Designing a minibinder against a PAS domain-containing protein from Bacillales

Target sequence: MVDIKLTCVPLRSGEQTIGGLVTLERLERPMHIISVFSTDGVFTYISPTVTPLLGYLPEEVIGKPSAAFNHPDEIMQLVEFRGLSYIERDSVRFIGRVRHKNGEYRLYETTSEYVRDESGEIVQTICIGRDITGLRQAEGR

Starting binder sequence: PKRAQLLTLLFRYDPKEKKYRVVIKTIYDDGDFKREIIIVPPSELLDALMKYMREFIEEVEKQEKEQ

Co-folded model of the target and the binder:
Amino acid sequence: MVDIKLTCVPLRSGEQTIGGLVTLERLERPMHIISVFSTDGVFTYISPTVTPLLGYLPEEVIGKPSAAFNHPDEIMQLVEFRGLSYIERDSVRFIGRVRHKNGEYRLYETTSEYVRDESGEIVQTICIGRDITGLRQAEGR
Amino acid sequence: PKRAQLLTLLFRYDPKEKKYRVVIKTIYDDGDFKREIIIVPPSELLDALMKYMREFIEEVEKQEKEQ
């Protein structure tokens, strides 16, 4: 028997529900952090896996800007990357350093799905992050 | 062999087309993934979501039996 967690997150534009995110995840080993952030760039949802993976409780993350957890040297690169992707793509991938609560940085591969309104503006972003620090350290150097 | 780890079903209603756009991602423990987009009328949304959830659960159960 394998334990699978079902999660449902509504997607909203203002007060109107415009869709949803449904996830099924194996519980045996947390591997991914699922998050949603608003048009103003703050977290509105983060999966409980953030705790074993990065040390934060979800309530420490919700309402904060997503950039607050990125390595400061990478924020300008991320802003430029998002600007290009914002206009042309519905799905993007970024690799960058994310700060663990203990102060250490972990290398994260994050894929994002953009949700757009009828004018084409992004109203929500769904991110799936995976710690790849071990893979980078294991690669031939 | 890689193991199915996470399924995400992201769906949004398009009021102009009067249909749901559904992005399906199956993510494996090695970081590999499959991504599919389907467009369905509202009457078919639940059945489509349940189909993909069932397929994910079946894949996970098959992998556990092979261990």

All structures and binding outcomes here are computed, and none has been checked by experiment.

Round 1 changes binder residues with L6Q and E64K. L6, on the first strand, packs against target E25, H32, I34 and I128, while E64, on the helix, touches target V2 and forms a salt bridge with R26. The variant is predicted to be strongly affinity-reducing. Q6 loses both isoleucines, and K64 trades its contacts for a hydrogen bond to the target's M1 backbone. Lost hydrophobic packing and lost charge pairing could each contribute. The starting design remains the parent sequence.

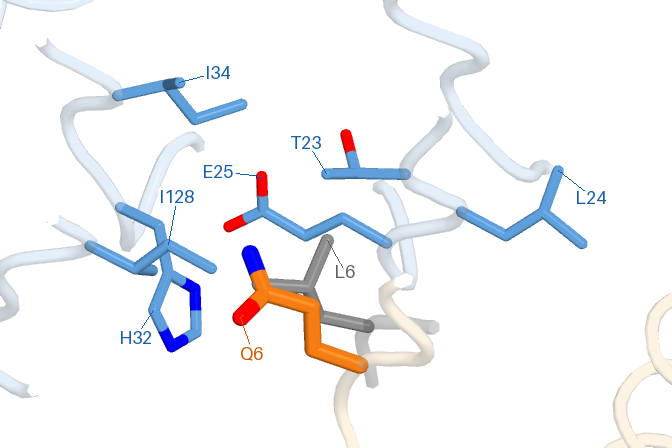
L6Q near target E25, H32, I34 and I128, with the old side chain gray, the new one orange and target residues blue. These views use one predicted model apiece and draw its polar contacts as dashes; the text goes by what most predictions agree on, which may be fewer bonds.

Round 2 tries F11L and F56I. The binder's first-strand F11 lies over target G19 and G20, with a backbone hydrogen bond to G20, and its helical F56 packs on target L24. Given these changes, predicted binding drops sharply, and the pair is discarded. No reliable bound arrangement emerges, so contacts cannot explain the result, though losing two aromatic rings may matter.

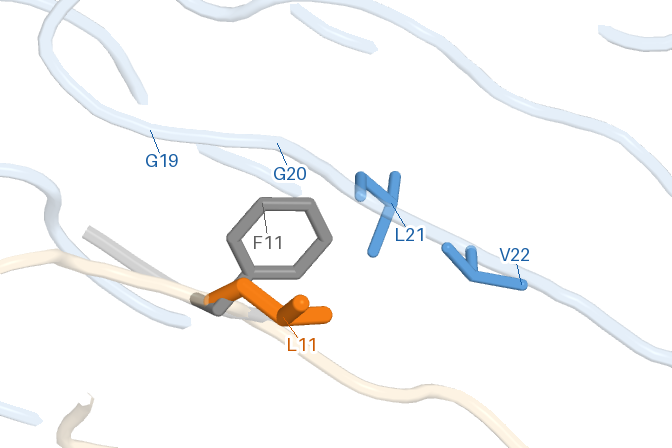
F11L beside target G19 and G20.

Round 3 makes Y13I and I57L. Binder Y13 pairs its backbone with target I18, and I57, on the helix, touches target L24. The predicted interface is about as good as that of the parent sequence, which stays. I13 keeps the pairing and adds packing on I18, while L57 also reaches target I4. Losses at binder Q5 and V60 may offset these gains.

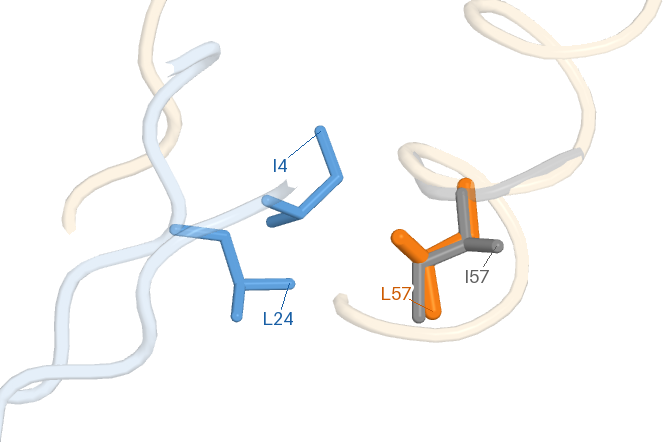
I57L with target I4 and L24.

Round 4 combines Y13E, at the position paired with target I18, and R21Y, on the second strand, where the arginine forms a salt bridge with target D90. Computed binding is essentially unaltered, and neither change is kept. E13 retains the backbone bond, which needs no particular side chain. Y21 has no lasting contact, but binder R12 and R35 pick up target E88, perhaps compensating.

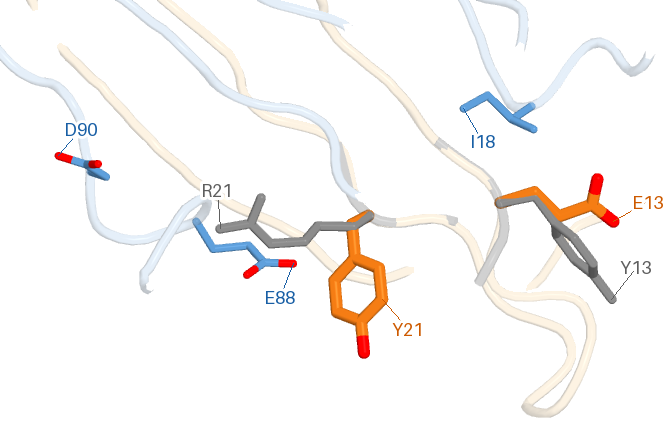
Y13E and R21Y with target I18, E88 and D90.

Round 5 brings K25N and I27F to the second strand. K25 hydrogen-bonds to target T111 and forms a salt bridge with E113, and I27 packs on target H32 and I128. The variant is predicted to be affinity-enhancing and becomes the parent sequence. N25 hydrogen-bonds to E113, F27 adds T111 to the old packing, and binder F33 now meets target R93. The larger ring plausibly covers this surface better, although the pair shares the credit.

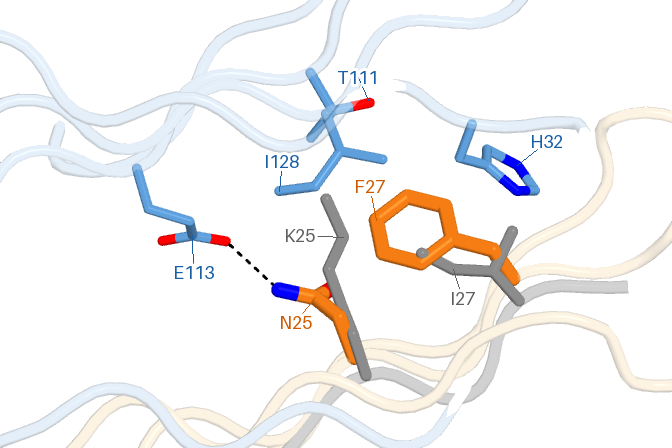
I27F and K25N among target H32, T111, E113 and I128.

Round 6 tests R3M and F11Y. The binder's loop residue R3 lies against the like-charged target R26 and forms a salt bridge with E28, while F11 covers the two target glycines. Predicted binding stays level, so the parent sequence is retained. M3 only grazes R26, probably shedding a repulsion and an attraction together. Y11 keeps the contacts of F11, suggesting that either flat ring suits a surface with no side chains.

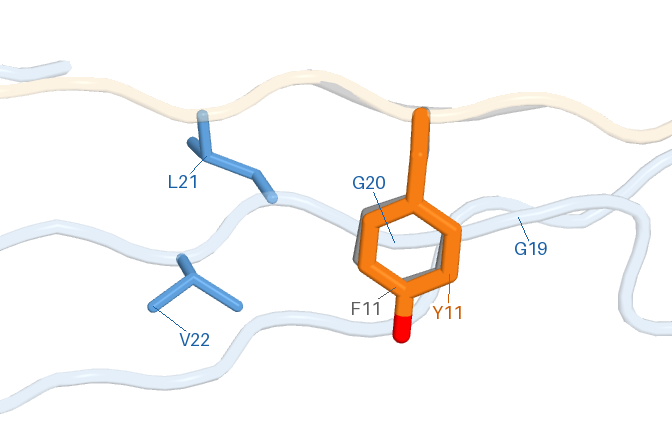
F11Y over target G19 and G20.

Round 7 makes F27V and R35G. F27 spans target H32, T111 and I128, and R35, on the third strand, touches target S91 and pairs with E113. The modelled interface is far worse than that of the parent sequence, and the changes are dropped. V27 reaches only H32, G35 holds no contact, and binder R21 loses target D90. Smaller side chains probably leave the surface uncovered, and glycine may loosen the strand.

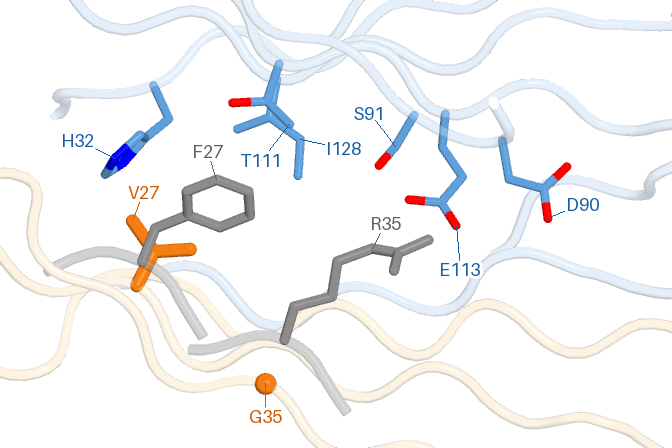
F27V and R35G with target H32, S91, T111, E113 and I128.

Round 8 tries R3E and N25K. Binder R3 sits by target R26 and E28, and N25 hydrogen-bonds to target E113. Computed binding is about the same, leaving the parent sequence in place. E3 forms salt bridges with target R26 and R29, while K25 bridges to E113 and hydrogen-bonds to S91. These charge pairs may gain little because water competes for them. The result hints that F27 mattered more than N25 in round 5.

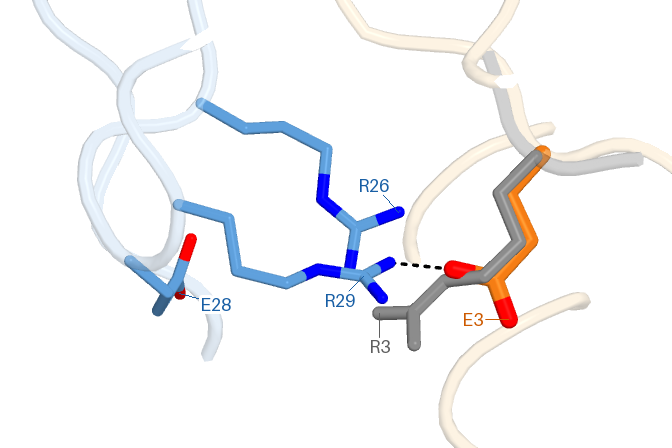
R3E near target R26, E28 and R29.

Round 9 pairs F11H, over target G19 and G20, with V60F, on the helix, where valine packs on target V2, I4 and R26. The variant is predicted to be affinity-reducing and is set aside. Both new residues keep the old partners, and H11 adds a hydrogen bond to the G20 backbone, so the contacts do not explain the decline. Histidine may be too polar here, or F60 too bulky.

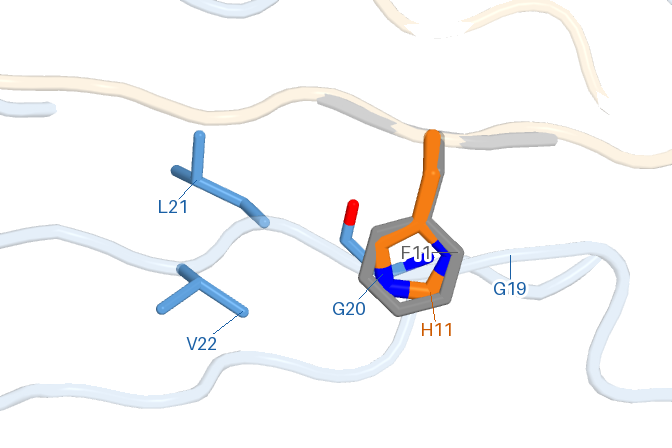
F11H against target G19 and G20.

Round 10 makes P15V and I57F. The binder's loop residue P15 touches target E118, and I57 rests on target L24. Predicted binding holds level, and the parent sequence stands. V15 makes no persistent contact, while F57 adds target I4, as leucine did. Position 57 seems to accept hydrophobic side chains of several shapes.

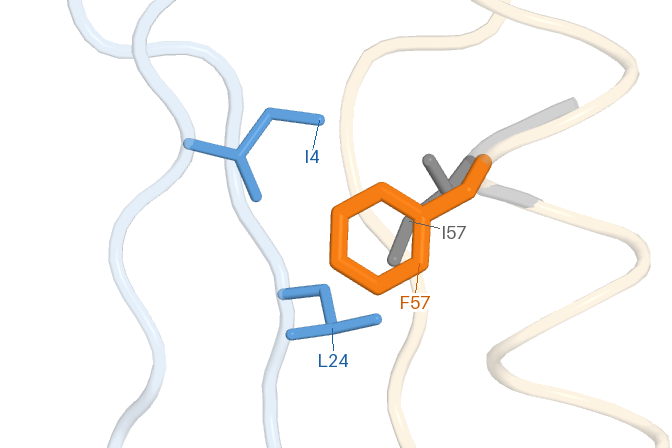
I57F with target I4 and L24.

Round 11 tests L7I and F56L. Both old residues pack on target L24, and L7, on the first strand, also pairs with its backbone. The predicted interface is much poorer than that of the parent sequence, so neither change survives. The L24 contacts persist, but binder L6 and T8 lose target I128, and D29 loses M31. Reshaping the cluster around L24 may shift the binder's sheet. Both replacements of F56 accompany large predicted losses, though neither is isolated.

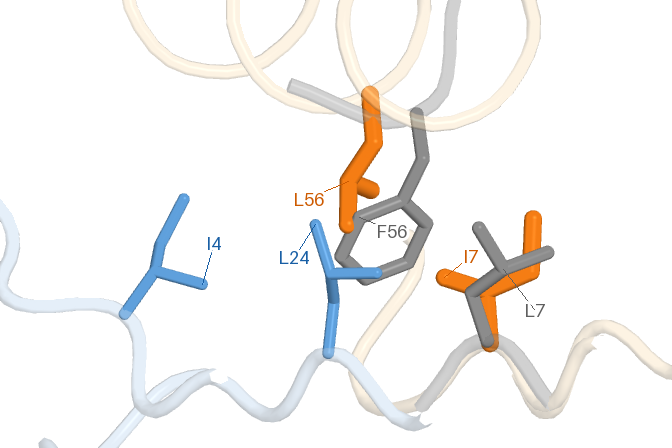
L7I and F56L near target I4 and L24.

Round 12 introduces R12V and F33I. On the first strand, R12 packs on target I18 and V115 and hydrogen-bonds to the R116 backbone, and on the third, F33 touches target R93. Computed binding is tighter, and this variant becomes the parent sequence. V12 keeps the packing without the hydrogen bond, and I33 merely brushes R93 and T111. No added contact explains the gain, but valine suits hydrophobic neighbors, and both β-branched residues may steady their strands.

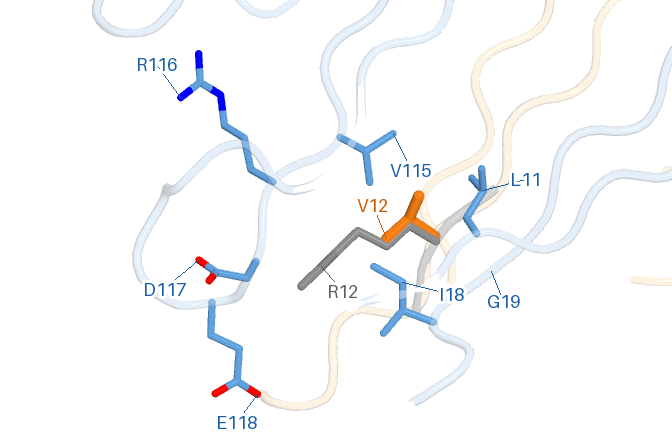
R12V beside target I18, V115 and R116.

Round 13 makes L6E and M53H. Binder L6 packs on target E25, H32, I34 and I128, and helical M53 on target L24. The variant is predicted to be strongly affinity-reducing and is not kept. E6 hydrogen-bonds to H32 but loses both isoleucines and sits near the like-charged E25. H53 still touches L24. As in round 1, a polar residue at position 6 seems a poor match.

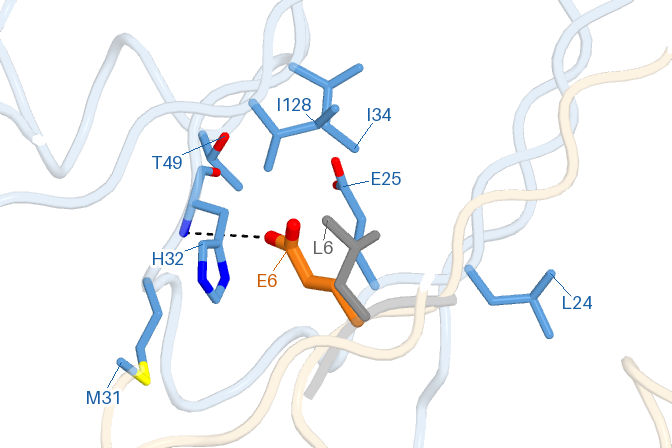
L6E among target E25, H32, I34 and I128.

Round 14 tries L6M, at the same site, with V23I on the second strand, where valine scarcely reaches target E113. Predicted binding drops, and the parent sequence stays. M6 keeps all of leucine's partners and adds target T23, and I23 packs on E113. The contacts do not account for the loss, though methionine's flexibility or a greasy group beside a carboxylate might carry a cost.

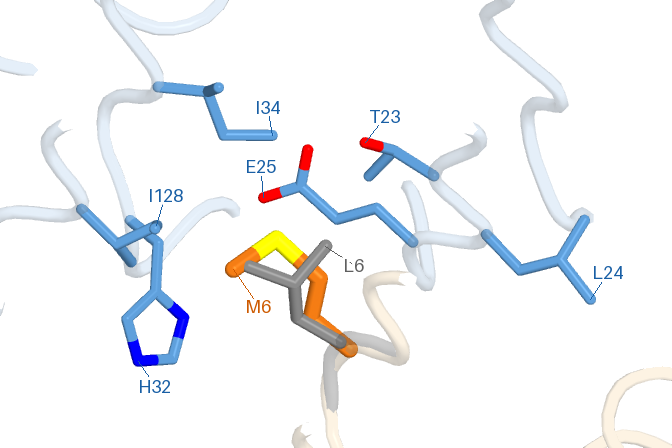
L6M with target T23, E25, H32, I34 and I128.

Round 15 combines T8F and V12R on the first strand. T8 packs on target T23 and I128, and V12 on target I18 and V115. The modelled interface is worse than that of the parent sequence, which is retained. F8 leaves T23 and touches L21, E113, I126 and I128, while binder L10 loses E113. R12 regains its bond to target R116. The ring may crowd its neighbor, and restoring arginine may undo part of the earlier gain.

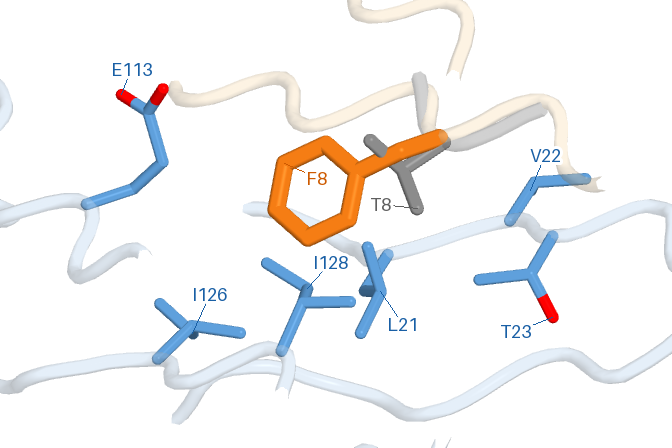
T8F with target L21, T23, E113, I126 and I128.

Round 16 makes F27S and Q63E. Binder F27 packs on target H32 and I128, and helical Q63 hydrogen-bonds to target R26. Computed binding is weaker, and the pair is dropped. E63 forms a salt bridge with R26, but S27, like valine before it, touches only H32. Losing I128 probably outweighs the new charge pair.

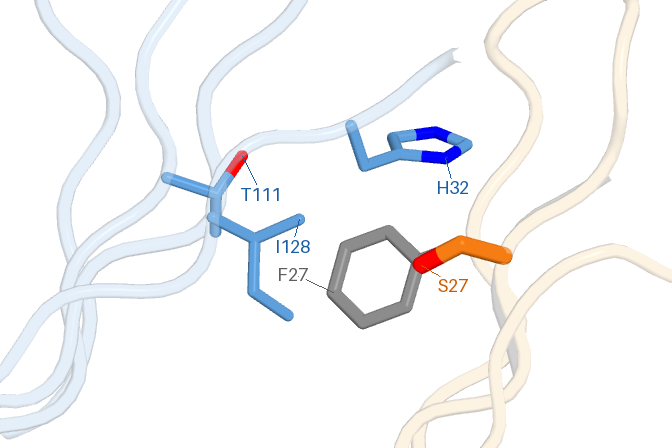
F27S near target H32, T111 and I128.

The best design by prediction comes from round 12 and carries R12V, K25N, I27F and F33I. Its modelled interface is confident and improves on the start.

Final binder sequence: PKRAQLLTLLFVYDPKEKKYRVVINTFYDDGDIKREIIIVPPSELLDALMKYMREFIEEVEKQEKEQ

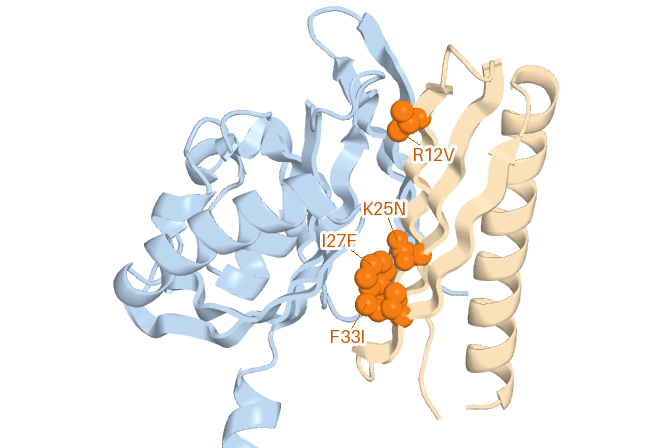
The final complex, with the target pale blue, the binder pale orange and side chains that differ from the start as orange spheres.

The predictions favor a binder whose first strand pairs, through positions 5, 7, 9, 11 and 13, with the target backbone from R26 to I18. Since every round changes two residues, side-chain preferences remain inferences. They point to leucine at binder position 6 against target I34 and I128, a small residue at 8, phenylalanine or tyrosine at 11 over the target glycines, valine at 12 by target I18 and V115, and phenylalanine at 27 across target H32 and I128. Around target L24, they favor keeping binder L7, M53 and F56, with a hydrophobic residue at 57. Binder R35 and a polar residue at 25 suit target E113, and binder E64 suits target R26, while positions 3, 13, 15 and 21 appear tolerant. The predictions argue against polar residues at 6, aliphatic replacements at 56, small residues at 27, and giving up hydrophobic packing for extra hydrogen bonds or salt bridges.